The target is a bacterial phosphoribosyltransferase domain-containing protein, with this sequence: MSVLSVLRQVLADKACFLCGEESALPICHRCASSFRACDPGWSDSHLAAGPASGFSAYWYEGTLRQAILQMKVQGEYQLAGQLSGMLTGLARALPLGDRPVFVPIPRFGARDERGPRHFPHVACRILSAGFDGDYGSGLLLKTRRTPLQTQLSDMKRLKNVDGVFELSSNAAGELRGRTVVIVDDVLTTGATVCTATNVILQARPHQCLYLTLARSRATIRSGF

The starting design is an 89-residue minibinder: MRKLTKEDYEKMFELKLEVIRIARRLGIDLETEPPEDIVAKFVEKEGYDPFLLAMLIIRIGKLRGYDASEEFLERLAKKADEAYEKLKR

Computed backbone of the complex, before any changes:
């Protein structure tokens, strides 16, 4: 089988997952160019759940919101590779130092932390290759499934994730003294990244940063 | 042309990662080096794997612009075939 025949097969199979127009990529150039970059992408440690510093690439809106929903809800995980590549390109400004450890936010159970198609795992694998770092699979574990309740108040969302993460038995040896980057798809209230950060800090890394593909404009900044 | 299977998608995903790792190992800058030279180096060092080389060519096109023409993709595929014929000597 020739390289050209594989290329033609890939081209023939593809329509953009978002607009349906013919595309060599899961998301065509027009749709991808409509994603709105966060400016600034950095967020300081004033999230309501506690200290957490990090970077979010895009606003969670428009065609990006649709892409994330197709990826998570409809199981269109072919999108994860392209979105991770875009995230990696934007994350080059991060001061990660030598050999960062990219740790995916787990969804649930043992299967989720090893699922190659789940976006945080896909992104960590691509980021680790791109930044000469390590893919920290299996270091952060989710001990229960949290319900999705989009109408919960932000304070209820913060409590909903409390106590859901723990470190695996080998995490301290892998994380101590390292820059640790926790990776997730969407930052909303910050509850997930703050809770995960607090757990990671028990391993005494040099620093812990978050990296998300998207950020909601309704981030909790202060008390109400 | 046959429809790609779920197994084909799984293999292609892993090969996208392998392209990045190989480029790093070989000291190749996928964004700035001449695309034909990149393809030839991959064939020379990694051999002729049509799926790996297709993922490489797609990655180069993506990095240089999503509107990389079909002509560009065909040119690089031809370069891969040419480099392989030289190795078979």

The site is largely helical. Binder helices 3 and 4 meet the target's Val3, Leu4, Val6 and Leu7, while binder helix 1 reaches toward target Val122, Arg125 and Ile126. All structures and binding effects described here are computed, not measured.

## Variant 1

Binder Glu31, in a loop with no steady target contact, changes to Gln, and Ala77, packed against target Val3 and Leu4 from helix 4, changes to Trp. Predicted affinity falls relative to the starting design, which remains the current lead. No reliable pose emerges. Trp may be too large for the space, though the mutations are not tested separately.

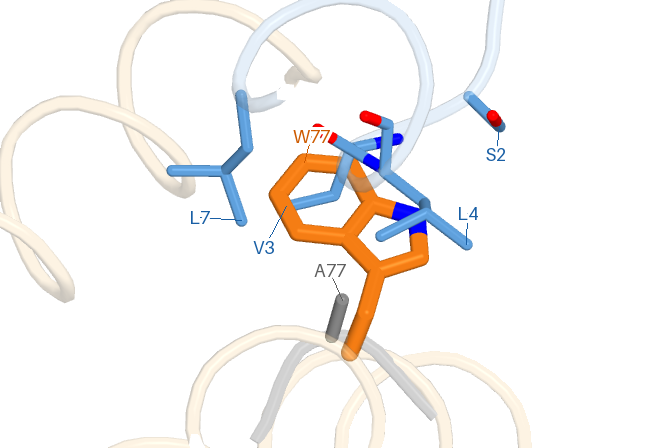
Ala77 to Trp, overlaid on the earlier pose near target Val3 and Leu4, with the old side chain gray, the new one orange and target residues blue. In every panel, a dashed line is a polar contact in that particular model; the text counts only contacts that most of the models share.

## Variant 2

Lys62 to Met replaces a binder helix 3 residue that only grazes target Leu25. The variant ranks higher and becomes the current lead. Met packs against Leu25, probably because an uncharged, flexible chain suits a leucine neighbor better than a charged one.

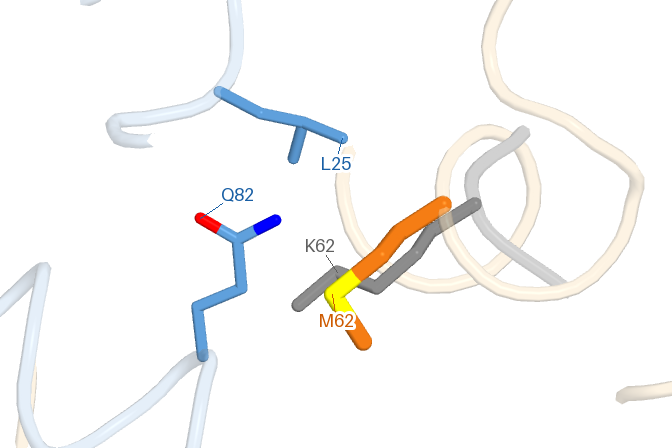
Lys62 to Met beside target Leu25 and Gln82.

## Variant 3

Binder Leu53, in helix 3, rests on target Val3 and changes to Thr. Predicted affinity rises sharply, and the mutation is kept. Thr touches the same valine, so the contacts do not explain the gain. A smaller side chain may let the helices fit together more comfortably.

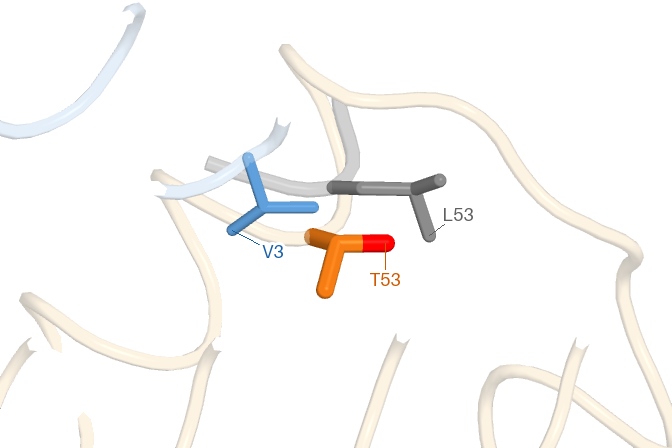
Leu53 to Thr against target Val3.

## Variant 4

The binder mutations are Glu10 to Val in helix 1 and Glu70 to Gln in helix 4. Glu10 packs against target Tyr77, and Glu70 forms a salt bridge with target Arg8. The pair ranks far lower and is dropped. Val still meets Tyr77, but neutral Gln hardly reaches Arg8. The lost charge pairing is a plausible cause, though Val may also contribute.

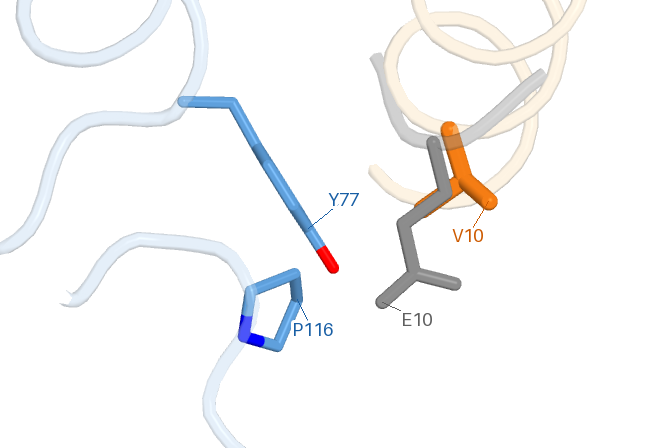
Glu10 to Val near target Tyr77 and Pro116.

## Variant 5

Ala83 to Gln alters a binder helix 4 position with no steady target contact. Predicted affinity decreases greatly, and Ala stays. The pose becomes uncertain, so contacts offer no explanation. Perhaps the binder's own fold needs a small residue here.

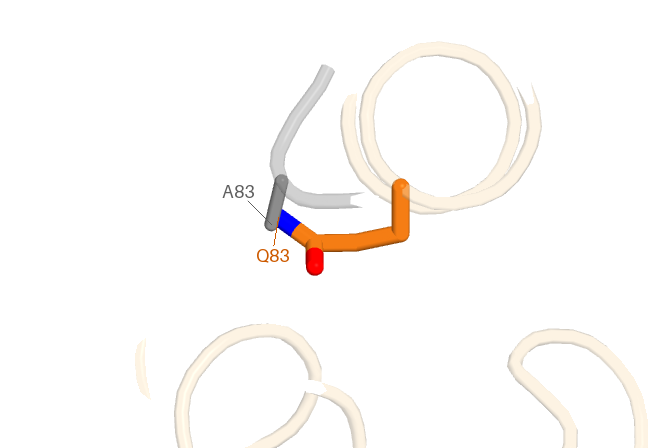
Ala83 to Gln, with no target residue close enough to draw.

## Variant 6

Binder Phe13, which spans target Tyr77, Val122, Arg125 and Ile126 from helix 1, changes to Leu. Leu73, on target Leu7 and Leu11 from helix 4, changes to Arg. This variant ranks lower and is set aside. Leu13 retains only Ile126, while Arg73 brings a charge against the two leucines. Either the smaller footprint or the misplaced charge could be responsible.

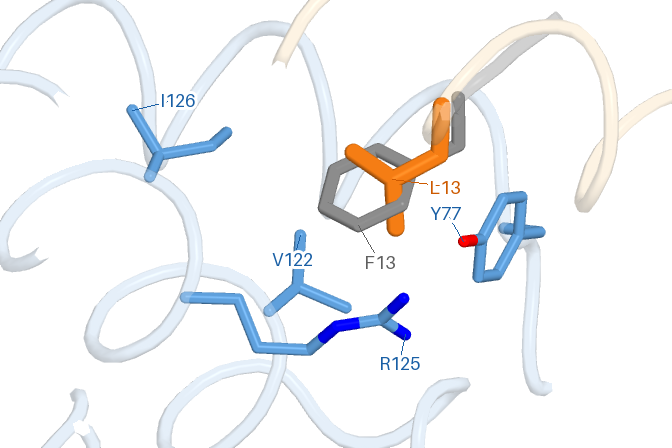
Phe13 to Leu among target Tyr77, Val122, Arg125 and Ile126.

## Variant 7

Two binder loop residues change: Asp67 to Glu and Ala68 to Leu. Asp67 brushes target Ser23, Cys28 and His29, and Ala68 packs against target Ala24. Predicted affinity increases, and both mutations join the current lead. Glu remains peripheral, whereas Leu reaches target Leu11 and Leu25 as well as Ala24. That added hydrophobic packing is the likelier, though unisolated, source of the gain.

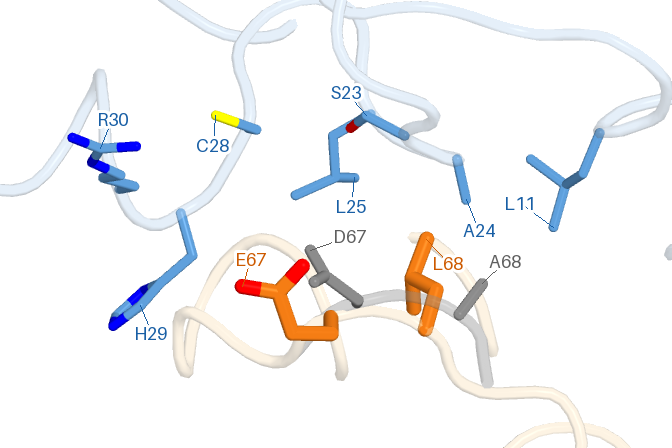
Asp67 to Glu and Ala68 to Leu near target Leu11, Ala24, Leu25 and His29.

## Variant 8

Thr53 to Leu restores the binder's original residue against target Val3. Predicted affinity falls, so Thr stays. Leu contacts the same valine, again suggesting that fit matters more here than extra hydrophobic surface.

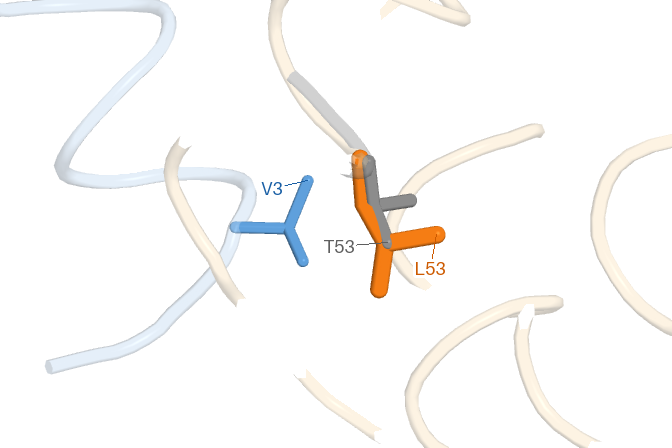
Thr53 to Leu beside target Val3.

## Variant 9

Binder Lys6, in helix 1 near the like charge of target Arg117, changes to Asp. The ranking is essentially unchanged, and the mutation is not kept. Asp makes only marginal contact with Arg117, which may be why reversing the charge brings no benefit.

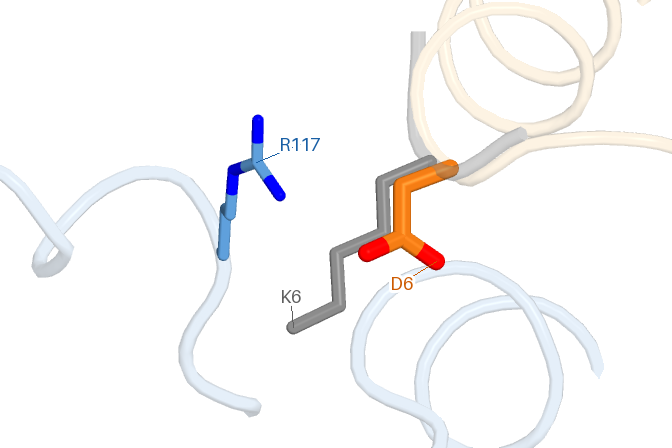
Lys6 to Asp near target Arg117.

## Variant 10

Val19 to Ala changes a binder helix 1 residue with no steady target contact, and Leu73 to Ile changes one packed against target Leu7 and Leu11. The variant ranks higher, and both mutations carry forward. Ala19 stays off the interface, while Ile73 adds target Leu4. Elsewhere, binder Asp29 and Glu31 gain contacts with target Arg92. Ile's branching may suit the leucine cluster, but an indirect effect of Ala19 is also possible.

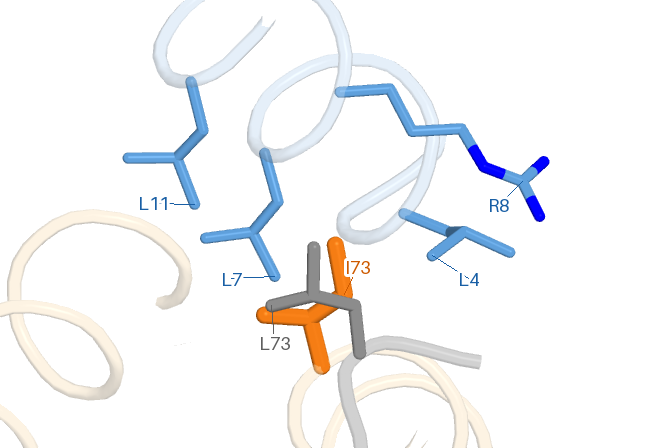
Leu73 to Ile among target Leu4, Leu7, Arg8 and Leu11.

## Variant 11

Binder Leu17, on target Arg125 and Ile126 from helix 1, changes to Phe. Loop residue Glu31, now salt-bridged to target Arg92, changes to Arg. Predicted affinity falls steeply, and neither is kept. Phe has the same partners as Leu, but Arg31 loses Arg92 and only skims target Thr88. Charge repulsion is a likely cause, perhaps with crowding from the ring.

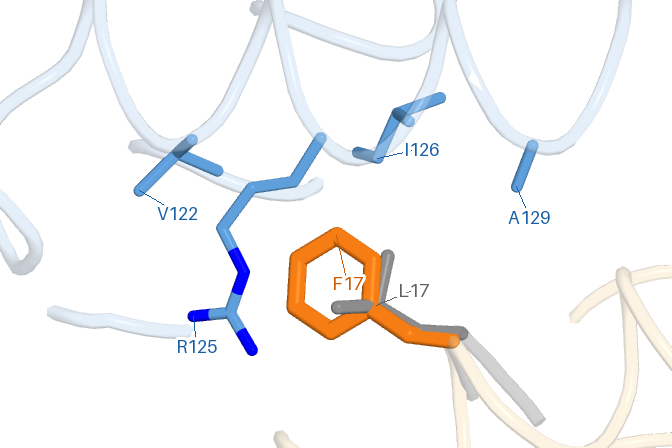
Leu17 to Phe near target Arg125 and Ile126.

## Variant 12

Thr53 to Leu, at the binder's contact with target Val3, is now applied to the updated lead. It ranks lower, and Thr remains. Leu still touches Val3, while binder Glu31 stops packing against target Arg92. The preference for Thr holds across backgrounds, possibly through a subtle shift in the pose.

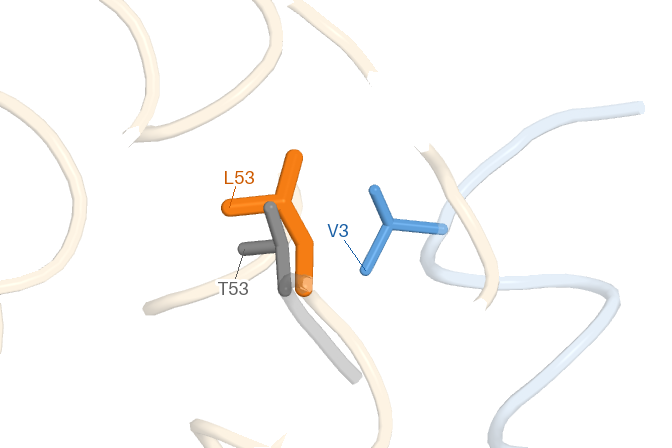
Thr53 to Leu next to target Val3.

## Variant 13

The mutations are Ile20 to Ser in binder helix 1 and Pro50 to Phe in helix 3. Ile20 rests on target Ala129, and Pro50 on target Met1, Ser2 and Val3. A large decrease in predicted affinity leaves the current lead in place. Ser scarcely meets Ala129. Phe keeps Pro's partners, but nearby binder Tyr48 loses its hydrogen bond to the backbone of target Val3. Both lost packing and local distortion could contribute.

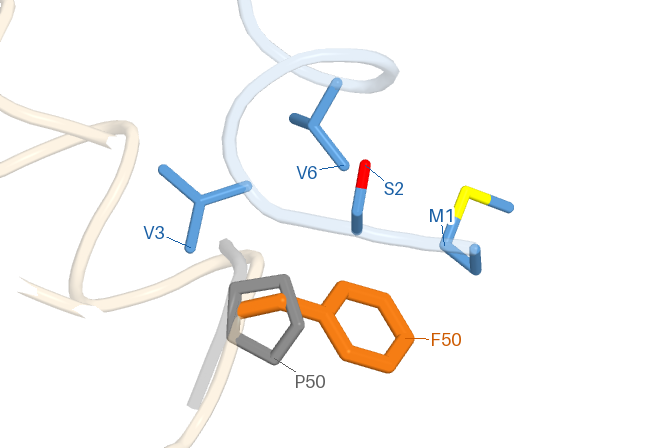
Pro50 to Phe near target Met1, Ser2, Val3 and Val6.

## Variant 14

Glu14 to Lys reverses the charge of a binder helix 1 residue salt-bridged to target Arg125. The variant ranks much lower and is discarded. Lys makes no steady target contact. Since this mutation stands alone, it is good evidence that the position favors a negative charge over a positive one, presumably to pair with Arg125.

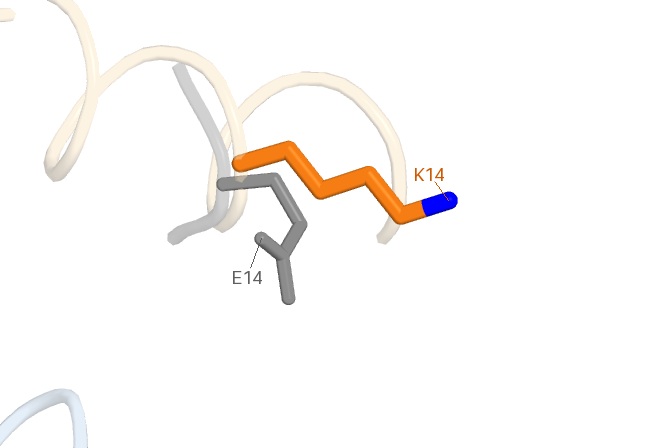
Glu14 to Lys, with the old binder overlaid on the new pose and no target residue close enough to draw.

## Variant 15

Arg89, the binder's last residue, has no steady target contact and changes to Ser. Predicted affinity holds about level, and the current lead stands. Ser is equally detached, as expected for a terminus outside the interface.

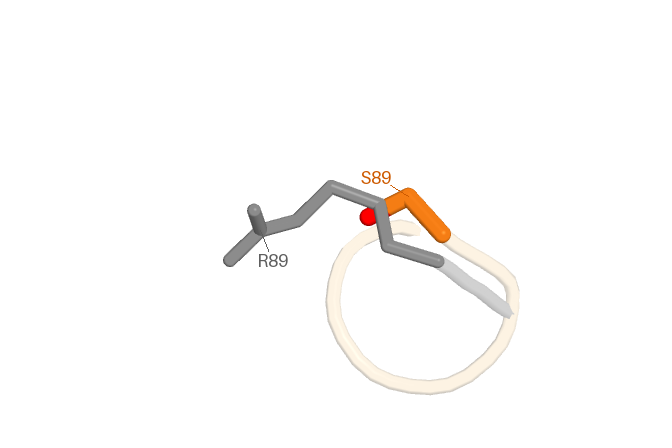
Arg89 to Ser, with no target residue close enough to draw.

## Variant 16

In binder helix 1, Phe13 changes to Asp and Ile20 to Tyr. Phe13 covers target Tyr77, Val122, Arg125 and Ile126, and Ile20 meets target Ala129. Predicted affinity decreases markedly, and both are dropped. Asp retains only a glancing contact with Tyr77. Tyr20 spreads over target Ile126, Ala129 and Gly130, but binder Arg24 loses its contacts with Ala129 and target Asp132. Losing the Phe ring probably hurts, and Tyr may displace its neighbor.

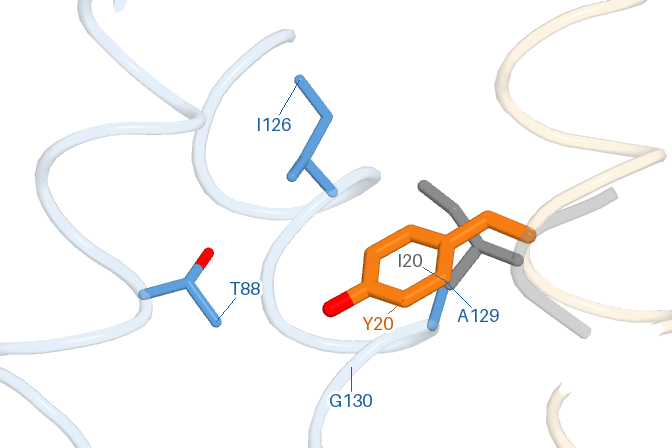
Ile20 to Tyr near target Ile126, Ala129 and Gly130.

## Variant 17

Binder Tyr9, in helix 1, changes to Gln, and loop residue Asp29 changes to Thr. Tyr9 hydrogen-bonds to target Lys14 and packs against target Gln78, while Asp29 pairs with target Arg92. The variant ranks about level with the current lead and is not adopted. Gln only brushes target Glu76 and Tyr77, and Thr has no steady contact. The old interactions may be dispensable, or offset by new packing of binder Met55 and Ile58 against target Val10.

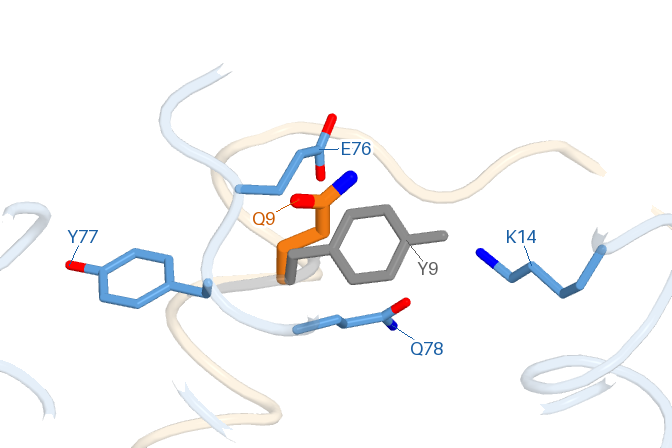
Tyr9 to Gln near target Lys14, Glu76, Tyr77 and Gln78.

## Variant 18

Lys6 to Asp returns, now with binder Lys6 making no steady target contact. Predicted affinity shows no real change, and Lys stays. Asp also finds no steady partner, suggesting that charge matters little at this edge.

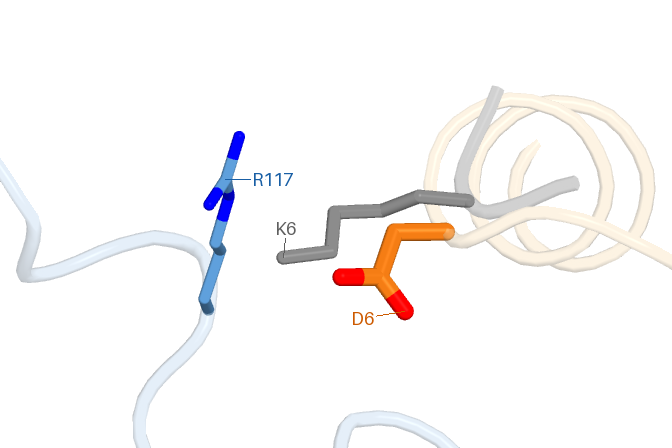
Lys6 to Asp with target Arg117.

## What this target wants

The best design overall is variant 10, which ranks far above the start and has a confidently predicted interface. It carries Val19 to Ala, Leu53 to Thr, Lys62 to Met, Asp67 to Glu, Ala68 to Leu and Leu73 to Ile.

Its sequence is: MRKLTKEDYEKMFELKLEAIRIARRLGIDLETEPPEDIVAKFVEKEGYDPFLTAMLIIRIGMLRGYELSEEFIERLAKKADEAYEKLKR

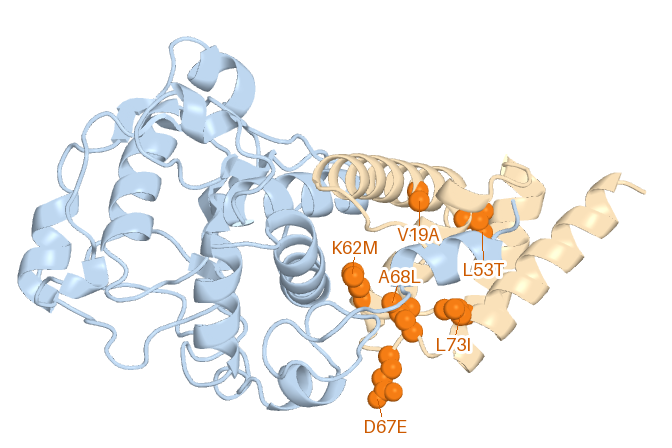
The final complex, with the target pale blue, the binder pale orange and side chains that differ from the start as orange spheres.

The predictions favor well-fitted packing around the target's first helix and the loop containing its Leu25. The clearest preferences are binder Thr53 over Leu against target Val3, and binder Met62 over Lys against target Leu25. Paired mutations also support hydrophobic binder Leu68 and Ile73 around target Leu11. On binder helix 1, they suggest keeping aromatic Phe13 and aliphatic Leu17 and Ile20 along the target surface from Val122 to Ala129.

The predictions also favor acids opposite the target's arginines: most clearly binder Glu14 with Arg125, and probably Glu70 with Arg8 and Glu31 with Arg92. Binder positions 6 and 89 appear tolerant, as do 9 and 29 when changed together. The changes to avoid are reversing the charge of Glu14, enlarging Ala83 to Gln despite its distance from the target and, more tentatively, placing Arg at binder position 31 or 73 or large rings at 50 or 77.